# Antibody Fv design against Vps25

The target is vacuolar protein-sorting-associated protein 25 (Vps25) from Dictyostelium discoideum.

Target sequence: MSNQVFQFPPYYHKEPFFTIQPILNTRKKQFQMWQDLILQYCRYYKIYELDINESIKSNSVLFNNEKINRKLSREALKSIIDDIIENGFAEWVDKEKEKEKEKDKDNNNNNRVLIMWRKPDEWASLIYKWVADCGLLNTVLTVWEIQNGDDSKKQEFHQLNTTILMKSLKVLEKQSKCQTFSQDENVGVKFFSI

Starting Fv, numbered sequentially along each chain: VH: QVQLQESGPGLVKPSETLSLTCTVSGGSISSYYWTWIRQPPGKGLEWIGYIYYSGSTYYNPSLKSRATISVDTSKNQFSLKLSSVTAADTAVYYCARDVYYYDSSGWYDYFDYWGQGTLVTVSS VL: AIQMTQSPSSLSASVGDRVTITCRASQGIRNYLGWYQQKPGKAPKLLIYAASSLQSGVPSRFAGRGSGTDFTLTISSLQPEDFATYYCLQDYNYPWTFGQGTKVEIK

Co-folded model of the target and the binder:
Amino acid sequence: MSNQVFQFPPYYHKEPFFTIQPILNTRKKQFQMWQDLILQYCRYYKIYELDINESIKSNSVLFNNEKINRKLSREALKSIIDDIIENGFAEWVDKEKEKEKEKDKDNNNNNRVLIMWRKPDEWASLIYKWVADCGLLNTVLTVWEIQNGDDSKKQEFHQLNTTILMKSLKVLEKQSKCQTFSQDENVGVKFFSI
Amino acid sequence: QVQLQESGPGLVKPSETLSLTCTVSGGSISSYYWTWIRQPPGKGLEWIGYIYYSGSTYYNPSLKSRATISVDTSKNQFSLKLSSVTAADTAVYYCARDVYYYDSSGWYDYFDYWGQGTLVTVSS
Amino acid sequence: AIQMTQSPSSLSASVGDRVTITCRASQGIRNYLGWYQQKPGKAPKLLIYAASSLQSGVPSRFAGRGSGTDFTLTISSLQPEDFATYYCLQDYNYPWTFGQGTKVEIK
Repeated sequence: MSNQVFQFPPYYHKEPFFTIQPILNTRKKQFQMWQDLILQYCRYYKIYELDINESIKSNSVLFNNEKINRKLSREALKSIIDDIIENGFAEWVDKEKEKEKEKDKDNNNNNRVLIMWRKPDEWASLIYKWVADCGLLNTVLTVWEIQNGDDSKKQEFHQLNTTILMKSLKVLEKQSKCQTFSQDENVGVKFFSI
Repeated sequence: QVQLQESGPGLVKPSETLSLTCTVSGGSISSYYWTWIRQPPGKGLEWIGYIYYSGSTYYNPSLKSRATISVDTSKNQFSLKLSSVTAADTAVYYCARDVYYYDSSGWYDYFDYWGQGTLVTVSS
Repeated sequence: AIQMTQSPSSLSASVGDRVTITCRASQGIRNYLGWYQQKPGKAPKLLIYAASSLQSGVPSRFAGRGSGTDFTLTISSLQPEDFATYYCLQDYNYPWTFGQGTKVEIK
């Protein structure tokens, strides 16, 4: 899947798409279209993190349409990312520390963003079903085996971002479907029948 | 053992819609990519498209305007619809499991299990 | 779309012969190539994936080589059951495309 060229939707080729629209209702639709595009693109290439500054500097095809000579500004991209975060499909990797005040928002290092093109509860369902289908309930797996093991190579969660995977396991823990435990460099998880 | 079986009408009239279903047994459909491939009589193989558990699909651009692949996880089946058929759509149609394998060297797709194929003839 | 050209279109060989089939891509595809065997009236069967990796259950007389644009399938000692048509498939870029096939006849 990820060795193919992503097919962009028709609206990606419209010049106004790359300029934040001044009318609120139009802007909301524009932001929804950008959210959909970003999530689909990241899913296609299995991208779990975006670096805003690097995307702009490298003229990433996601945000720079060479065919029509249009590119998102950094400010526009940040506004779109903020909206995706508010909708629960992204979060800053370098979040503010609990002790720091909100007044540092403009001076923060908010540049790397985690992209959750599938939410942790959906990943949780896929992982649990796989464990059950493979007869691995009531056995111990490592997080590494789920992410990188031979038995998971064909699953969409293969090489899933570790932060998203841990969030997904936490969803299952809340449902009493697994329990995680730590030792040294490894995290183990035992999945339970319900 | 995973087994795939195509079913559907063997004769379809021109301009109508070809509709096929692949039934998967011995494994879960929601864990893999699933693909349709066709072979006109005496000719080579043509990849039609795939579907994945999340509903993501991709189609050969030559067929994109006419093809729809869908999945029914409750029945462990996936289906192909091809609209506006002509004699050029006469072929043996195969369903296949697409193994999406990757490691540090790359990302690979190969078809490890195939249905036995079903001939669909487009004729008036 | 990436074009895959196989040669020869057909060949005849005796049991025990070493047979080589070639597949050429119209652009670089690294090692994203598979080989399939199809016997008359049957579905294709996977032999080789990732250019050189032998599928489980496939006899070791089958070997794949190549990278970039030029690939080969070699059968080191042809057996009667190897009468079939062989197809390469690239999985580098959509759409996935097959070669036109090479028919191997046993004499």

All structures and shifts in binding here are computed predictions, not measurements.

## The heavy-chain CDR loops

The first candidate puts threonine in place of heavy-chain Tyr102, and the predicted effect on binding is neutral. With either the aromatic ring or the small polar side chain in CDR-H3, the Fv has no reliable placement on the target. The starting Fv remains the working design.

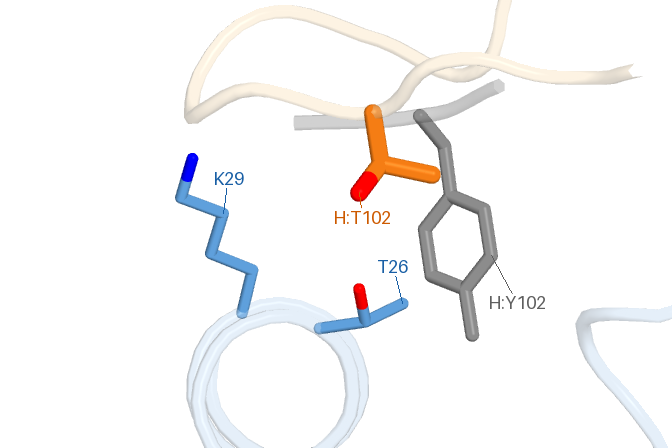
Threonine (orange) in place of heavy-chain Tyr102 (gray), with target Thr26 and Lys29 (blue) and the old binder laid onto the new pose. Dashes in these pictures mark polar contacts in a single prediction; a bond that most other predictions lack is treated as absent in the text.

Applied to the working design, aspartate in place of heavy-chain Ser56 and threonine in place of heavy-chain Val99 leave predicted binding equally poor. An added charge in CDR-H2 and a hydroxyl in CDR-H3 yield no trustworthy contacts, and neither is kept.

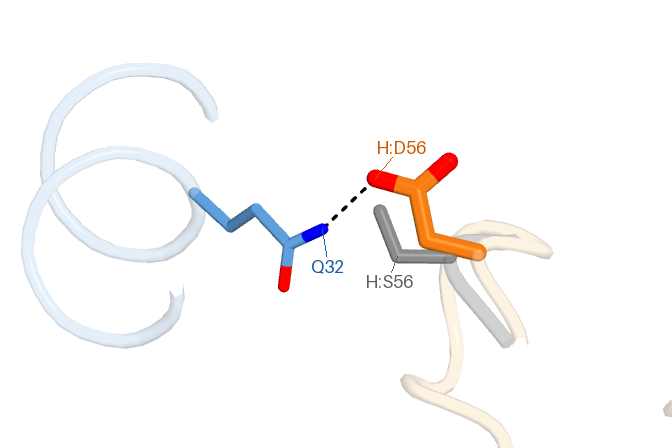
Aspartate in place of heavy-chain Ser56, overlaid on the new pose with target Gln32.

Next come glutamate in place of heavy-chain Ser56 and alanine in place of heavy-chain Tyr110: expected affinity stays just as low. Adding a longer acid while removing a ring leaves the docking uncertain, so the pair is dropped.

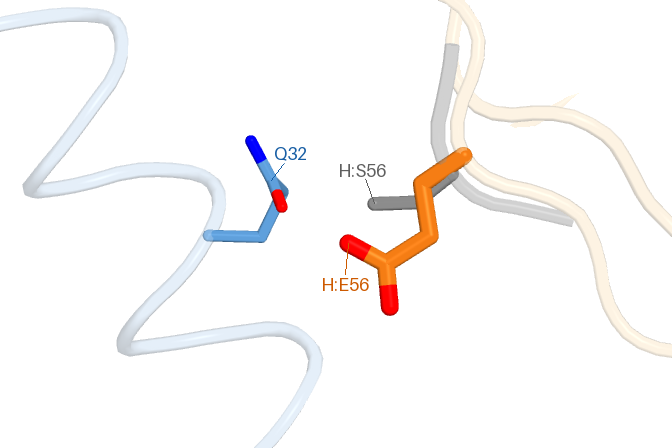
Glutamate in place of heavy-chain Ser56, overlaid on the new pose with target Gln32.

When it comes to arginine in place of heavy-chain Ser54, modelled binding stays where it was. A positive charge in CDR-H2 also fails to settle the Fv on a site.

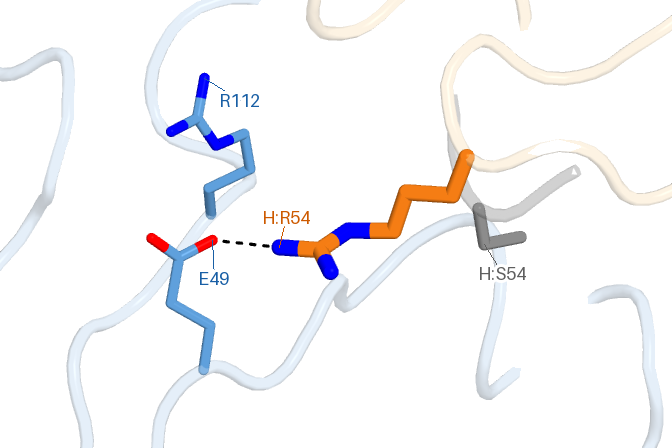
Arginine in place of heavy-chain Ser54, overlaid on the new pose with target Glu49 and Arg112.

If the heavy chain takes tyrosine in place of Ser31, threonine in place of Val99 and isoleucine in place of Tyr113, the working design's poor predicted binding is merely matched. There is still no dependable interface to interpret, and the starting sequence stands.

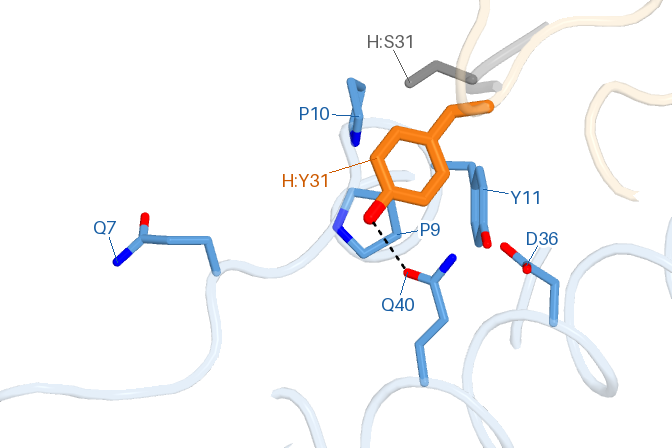
Tyrosine in place of heavy-chain Ser31, overlaid on the new pose with target Pro9, Tyr11 and Asp36.

The next candidate combines heavy-chain tyrosine in place of Ser31, glutamate in place of Ser56 and glutamate in place of Asp109, and the prediction is strongly favorable. A defined interface appears. In CDR-H1, heavy-chain Tyr31 rests against target Pro9, Tyr11 and Asp36, offering a broad ring that serine lacks. Heavy-chain Glu56 meets target Gln32, and heavy-chain Glu109 in CDR-H3 forms a salt bridge with target Lys29.

The first two changes did not help in earlier combinations and the third is untested alone, so none can take sole credit. All three enter the working design.

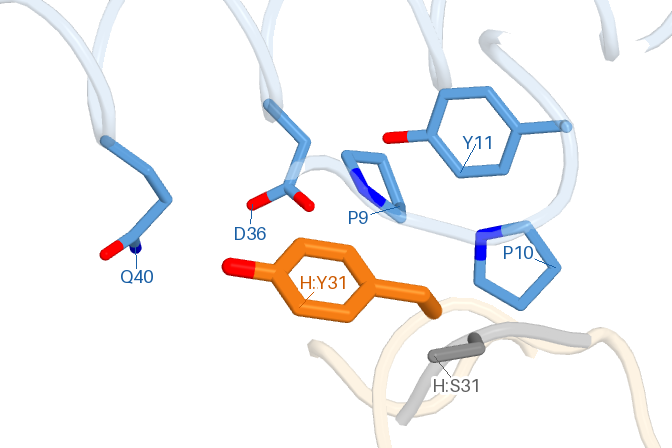
Tyrosine in place of heavy-chain Ser31, overlaid on the new pose with target Pro9, Pro10, Tyr11, Asp36 and Gln40.

## Aromatic residues of CDR-H2 and CDR-H3

Applied together, aspartate in place of heavy-chain Tyr50 and leucine in place of heavy-chain Trp107 strongly disfavor predicted binding. In the working design, Tyr50 lies against target Lys29. Trp107 spreads across target Pro16, Phe17, Gln21, Thr26, Gln30 and Met33, with a backbone hydrogen bond to Gln21. The candidate loses its reliable placement and is discarded. Leucine probably cannot cover this partly hydrophobic patch as an indole does, though the aspartate may also be responsible.

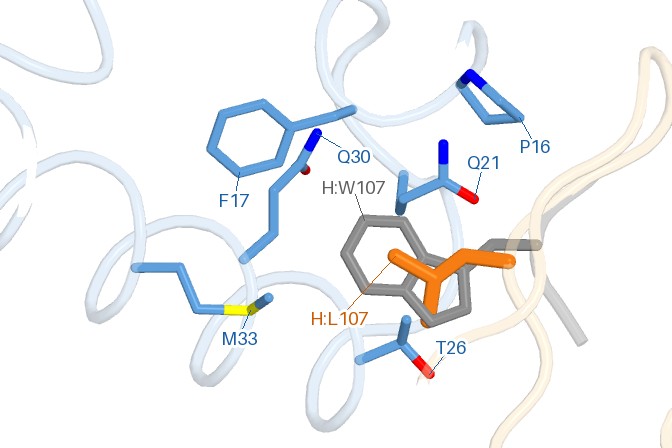
Leucine in place of heavy-chain Trp107, with target Pro16, Phe17, Gln21 and Met33.

Next is asparagine in place of heavy-chain Tyr58: expected affinity falls sharply. The tyrosine has no consistent contact with the target, yet the docking becomes uncertain with asparagine. The contacts do not explain this loss, and Tyr58 stays.

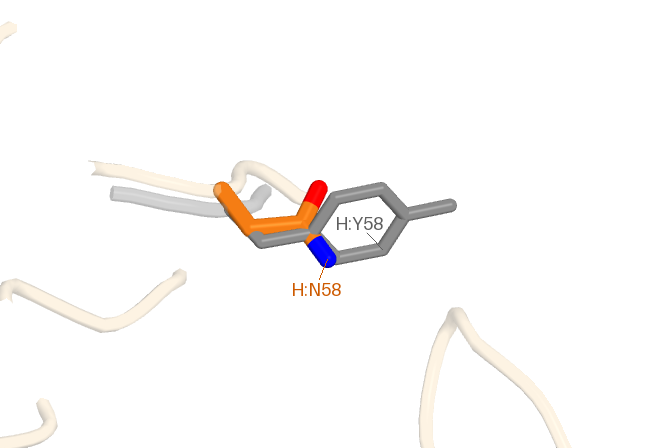
Asparagine in place of heavy-chain Tyr58, with no target residue close enough to draw.

As for aspartate in place of heavy-chain Tyr108 and alanine in place of heavy-chain Tyr110, modelled binding gets worse. Neither tyrosine steadily touches the target, but the candidate can no longer be placed with confidence. One or both rings may help shape CDR-H3, or the new charge may be unwelcome. Both tyrosines are retained.

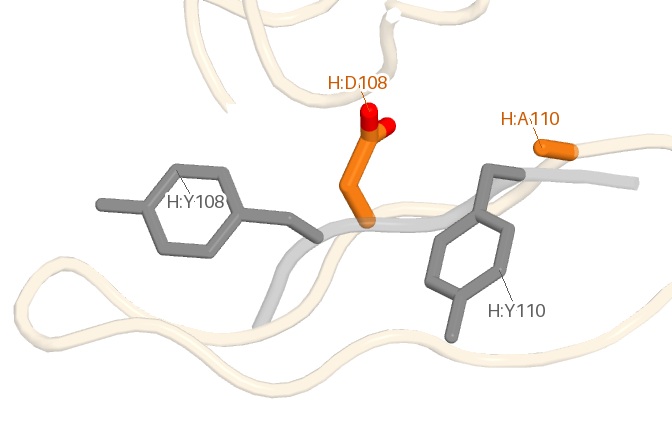
Aspartate and alanine in place of heavy-chain Tyr108 and Tyr110, with no target residue close enough to draw.

## CDR-H1 and CDR-H3

If the heavy chain takes tryptophan in place of Tyr31 and histidine in place of Ser105, the working design is predicted to be outperformed. Trp31 keeps the tyrosine's contacts with target Pro9, Tyr11 and Asp36, and also reaches Phe6, Pro10, Leu37 and Gln40. Heavy-chain position 105 makes no lasting contact before or after. The larger ring, well suited to prolines and other nonpolar side chains, is the likelier cause, although it is not tested alone. Both changes are carried forward.

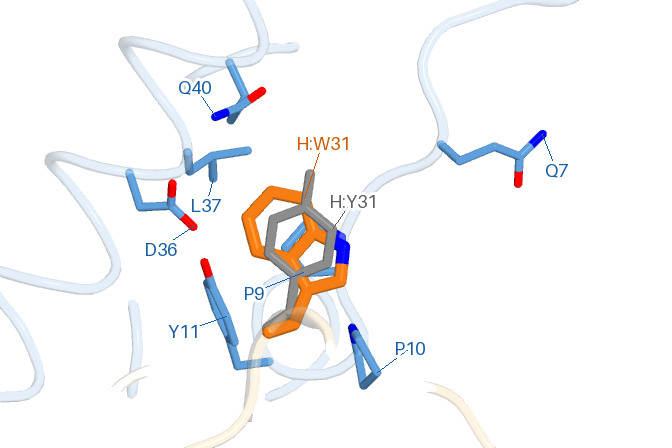
Tryptophan in place of heavy-chain Tyr31, with target Pro9, Pro10, Tyr11, Asp36, Leu37 and Gln40.

Lysine in place of heavy-chain Tyr102 is evaluated with aspartate in place of heavy-chain Glu109, and the predicted effect is favorable. Where the tyrosine leans on target Lys14 and Pro16, the lysine lies against target Glu15, a plausible charge match even without a salt bridge.

The restored Asp109 keeps the salt bridge to target Lys29 but gives up glutamate's packing there. Heavy-chain Tyr100 also loses its hydrogen bond and packing with that lysine. The gain cannot be assigned to either change, and both join the working design.

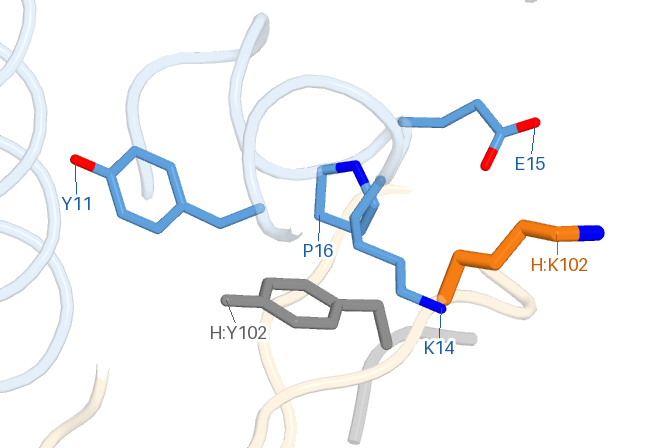
Lysine in place of heavy-chain Tyr102, with target Tyr11, Lys14, Glu15 and Pro16.

Applied to this working design, tyrosine in place of heavy-chain Val99 and isoleucine in place of heavy-chain Tyr113 disfavor predicted binding. Tyr99 hydrogen-bonds to target Lys14, where valine has no stable contact, and neither residue at 113 engages the target. Heavy-chain Lys102 gains a salt bridge to target Glu15, and heavy-chain Trp107 gains contact with target Pro16. These additions do not account for the decline, and the pair is dropped.

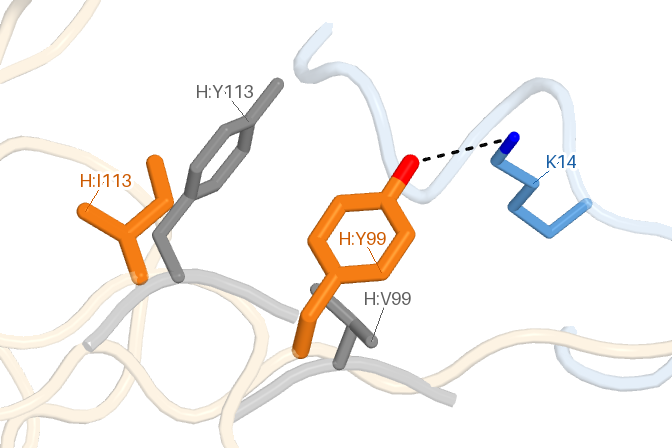
Tyrosine and isoleucine in place of heavy-chain Val99 and Tyr113, with target Lys14.

Now tyrosine in place of heavy-chain Val99 alone: expected affinity is about unchanged. The tyrosine lies against target Lys14 and hydrogen-bonds to it, and the same Lys102 and Trp107 gains recur. Heavy-chain Glu56 also forms a salt bridge with target Lys28, while heavy-chain Tyr52 loses its hydrogen bond to target Tyr11. The comparison suggests that isoleucine at 113 causes the previous decline, at least alongside Tyr99. Val99 stays.

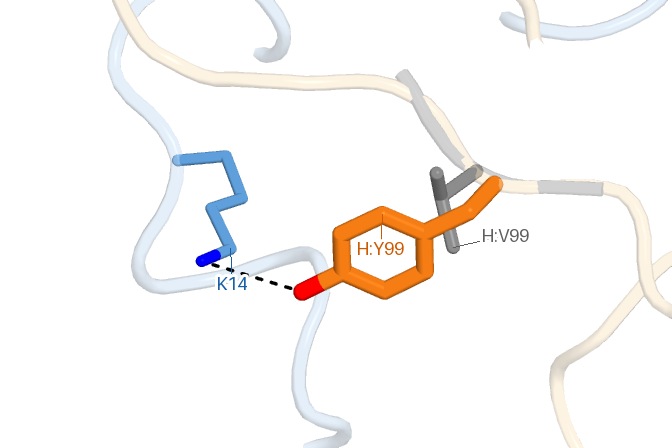
Tyrosine in place of heavy-chain Val99, with target Lys14.

## Around target Lys28 and Asn25

When it comes to aspartate in place of heavy-chain Tyr58 and alanine in place of heavy-chain Tyr110, modelled binding stays roughly level. Asp58 makes a new salt bridge to target Lys28, while position 110 remains unengaged. Heavy-chain Tyr100 regains its hold on target Lys29, and heavy-chain Trp107 reaches target Pro16. In exchange, heavy-chain Trp31 loses packing with target Pro10, as does light-chain Tyr94 with target Asn25. Neither change is kept.

Position 58 evidently need not always be aromatic. The salt bridge may compensate in a way asparagine cannot, or the newer working design may be more tolerant. Likewise, tolerance of Ala110 here points only tentatively to Asp108 as the earlier problem.

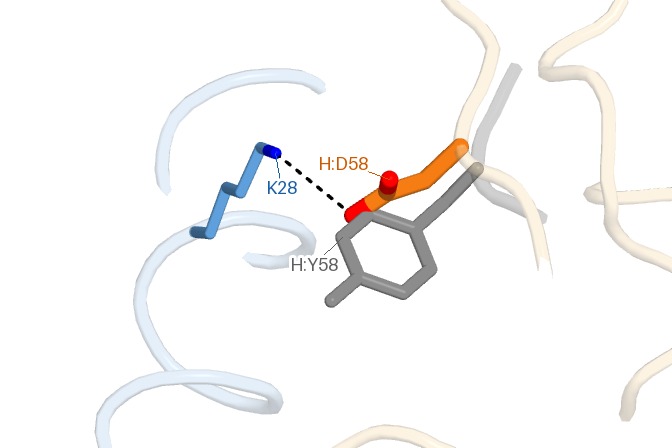
Aspartate in place of heavy-chain Tyr58, with target Lys28.

If glutamine goes in place of light-chain Asn93, the working design is approximately matched in predicted binding. The CDR-L3 asparagine hydrogen-bonds to target Asn25, which the longer amide only grazes. Meanwhile, heavy-chain Tyr101 gains a hydrogen bond to target Glu15, and both it and heavy-chain Trp107 settle against target Pro16, perhaps offsetting the loss. Asn93 is retained.

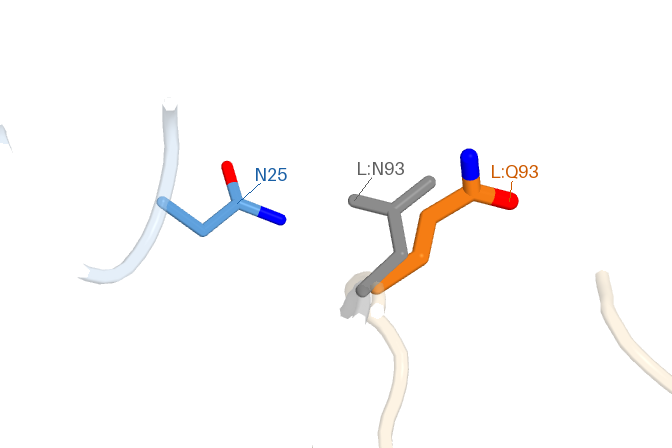
Glutamine in place of light-chain Asn93, with target Asn25.

## The whole interface

The best design overall is: VH: QVQLQESGPGLVKPSETLSLTCTVSGGSISWYYWTWIRQPPGKGLEWIGYIYYSGETYYNPSLKSRATISVDTSKNQFSLKLSSVTAADTAVYYCARDVYYKDSHGWYDYFDYWGQGTLVTVSS VL: AIQMTQSPSSLSASVGDRVTITCRASQGIRNYLGWYQQKPGKAPKLLIYAASSLQSGVPSRFAGRGSGTDFTLTISSLQPEDFATYYCLQDYNYPWTFGQGTKVEIK

It differs from the start by heavy-chain Trp31, Glu56, Lys102 and His105. Its predicted binding is far better, though confidence in the modelled interface is only moderate.

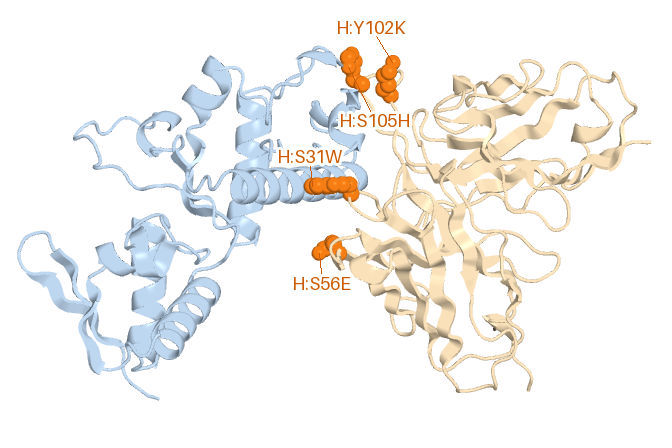
The final complex, with the target pale blue, the binder pale orange and side chains that differ from the start as orange spheres.

The predictions favor large aromatic side chains on two target patches. Heavy-chain Trp31 covers target Pro9, Pro10, Tyr11 and Leu37, while heavy-chain Tyr100 and Trp107 cover the area around target Phe17 and Met33. Target Lys29 is best met by acids and tyrosines: salt bridges from heavy-chain Asp98 and Asp109, packing from heavy-chain Tyr33 and Tyr50, and a hydrogen bond from light-chain Tyr94.

Around these, the favored design offers hydrogen bonds from heavy-chain Tyr52 and Tyr53 to target Asp36. It sets heavy-chain Lys102 beside target Glu15, heavy-chain Glu56 against target Gln32, and light-chain Tyr32 and Tyr92 on target Ile23.

The predictions argue against replacing heavy-chain Tyr50 and Trp107 together with smaller residues. They also suggest caution at heavy-chain Tyr58, Tyr108 and Tyr113, despite their lack of steady target contact. Extra polar contacts to target Lys14 or Lys28 bring no clear predicted gain in the candidates that make them.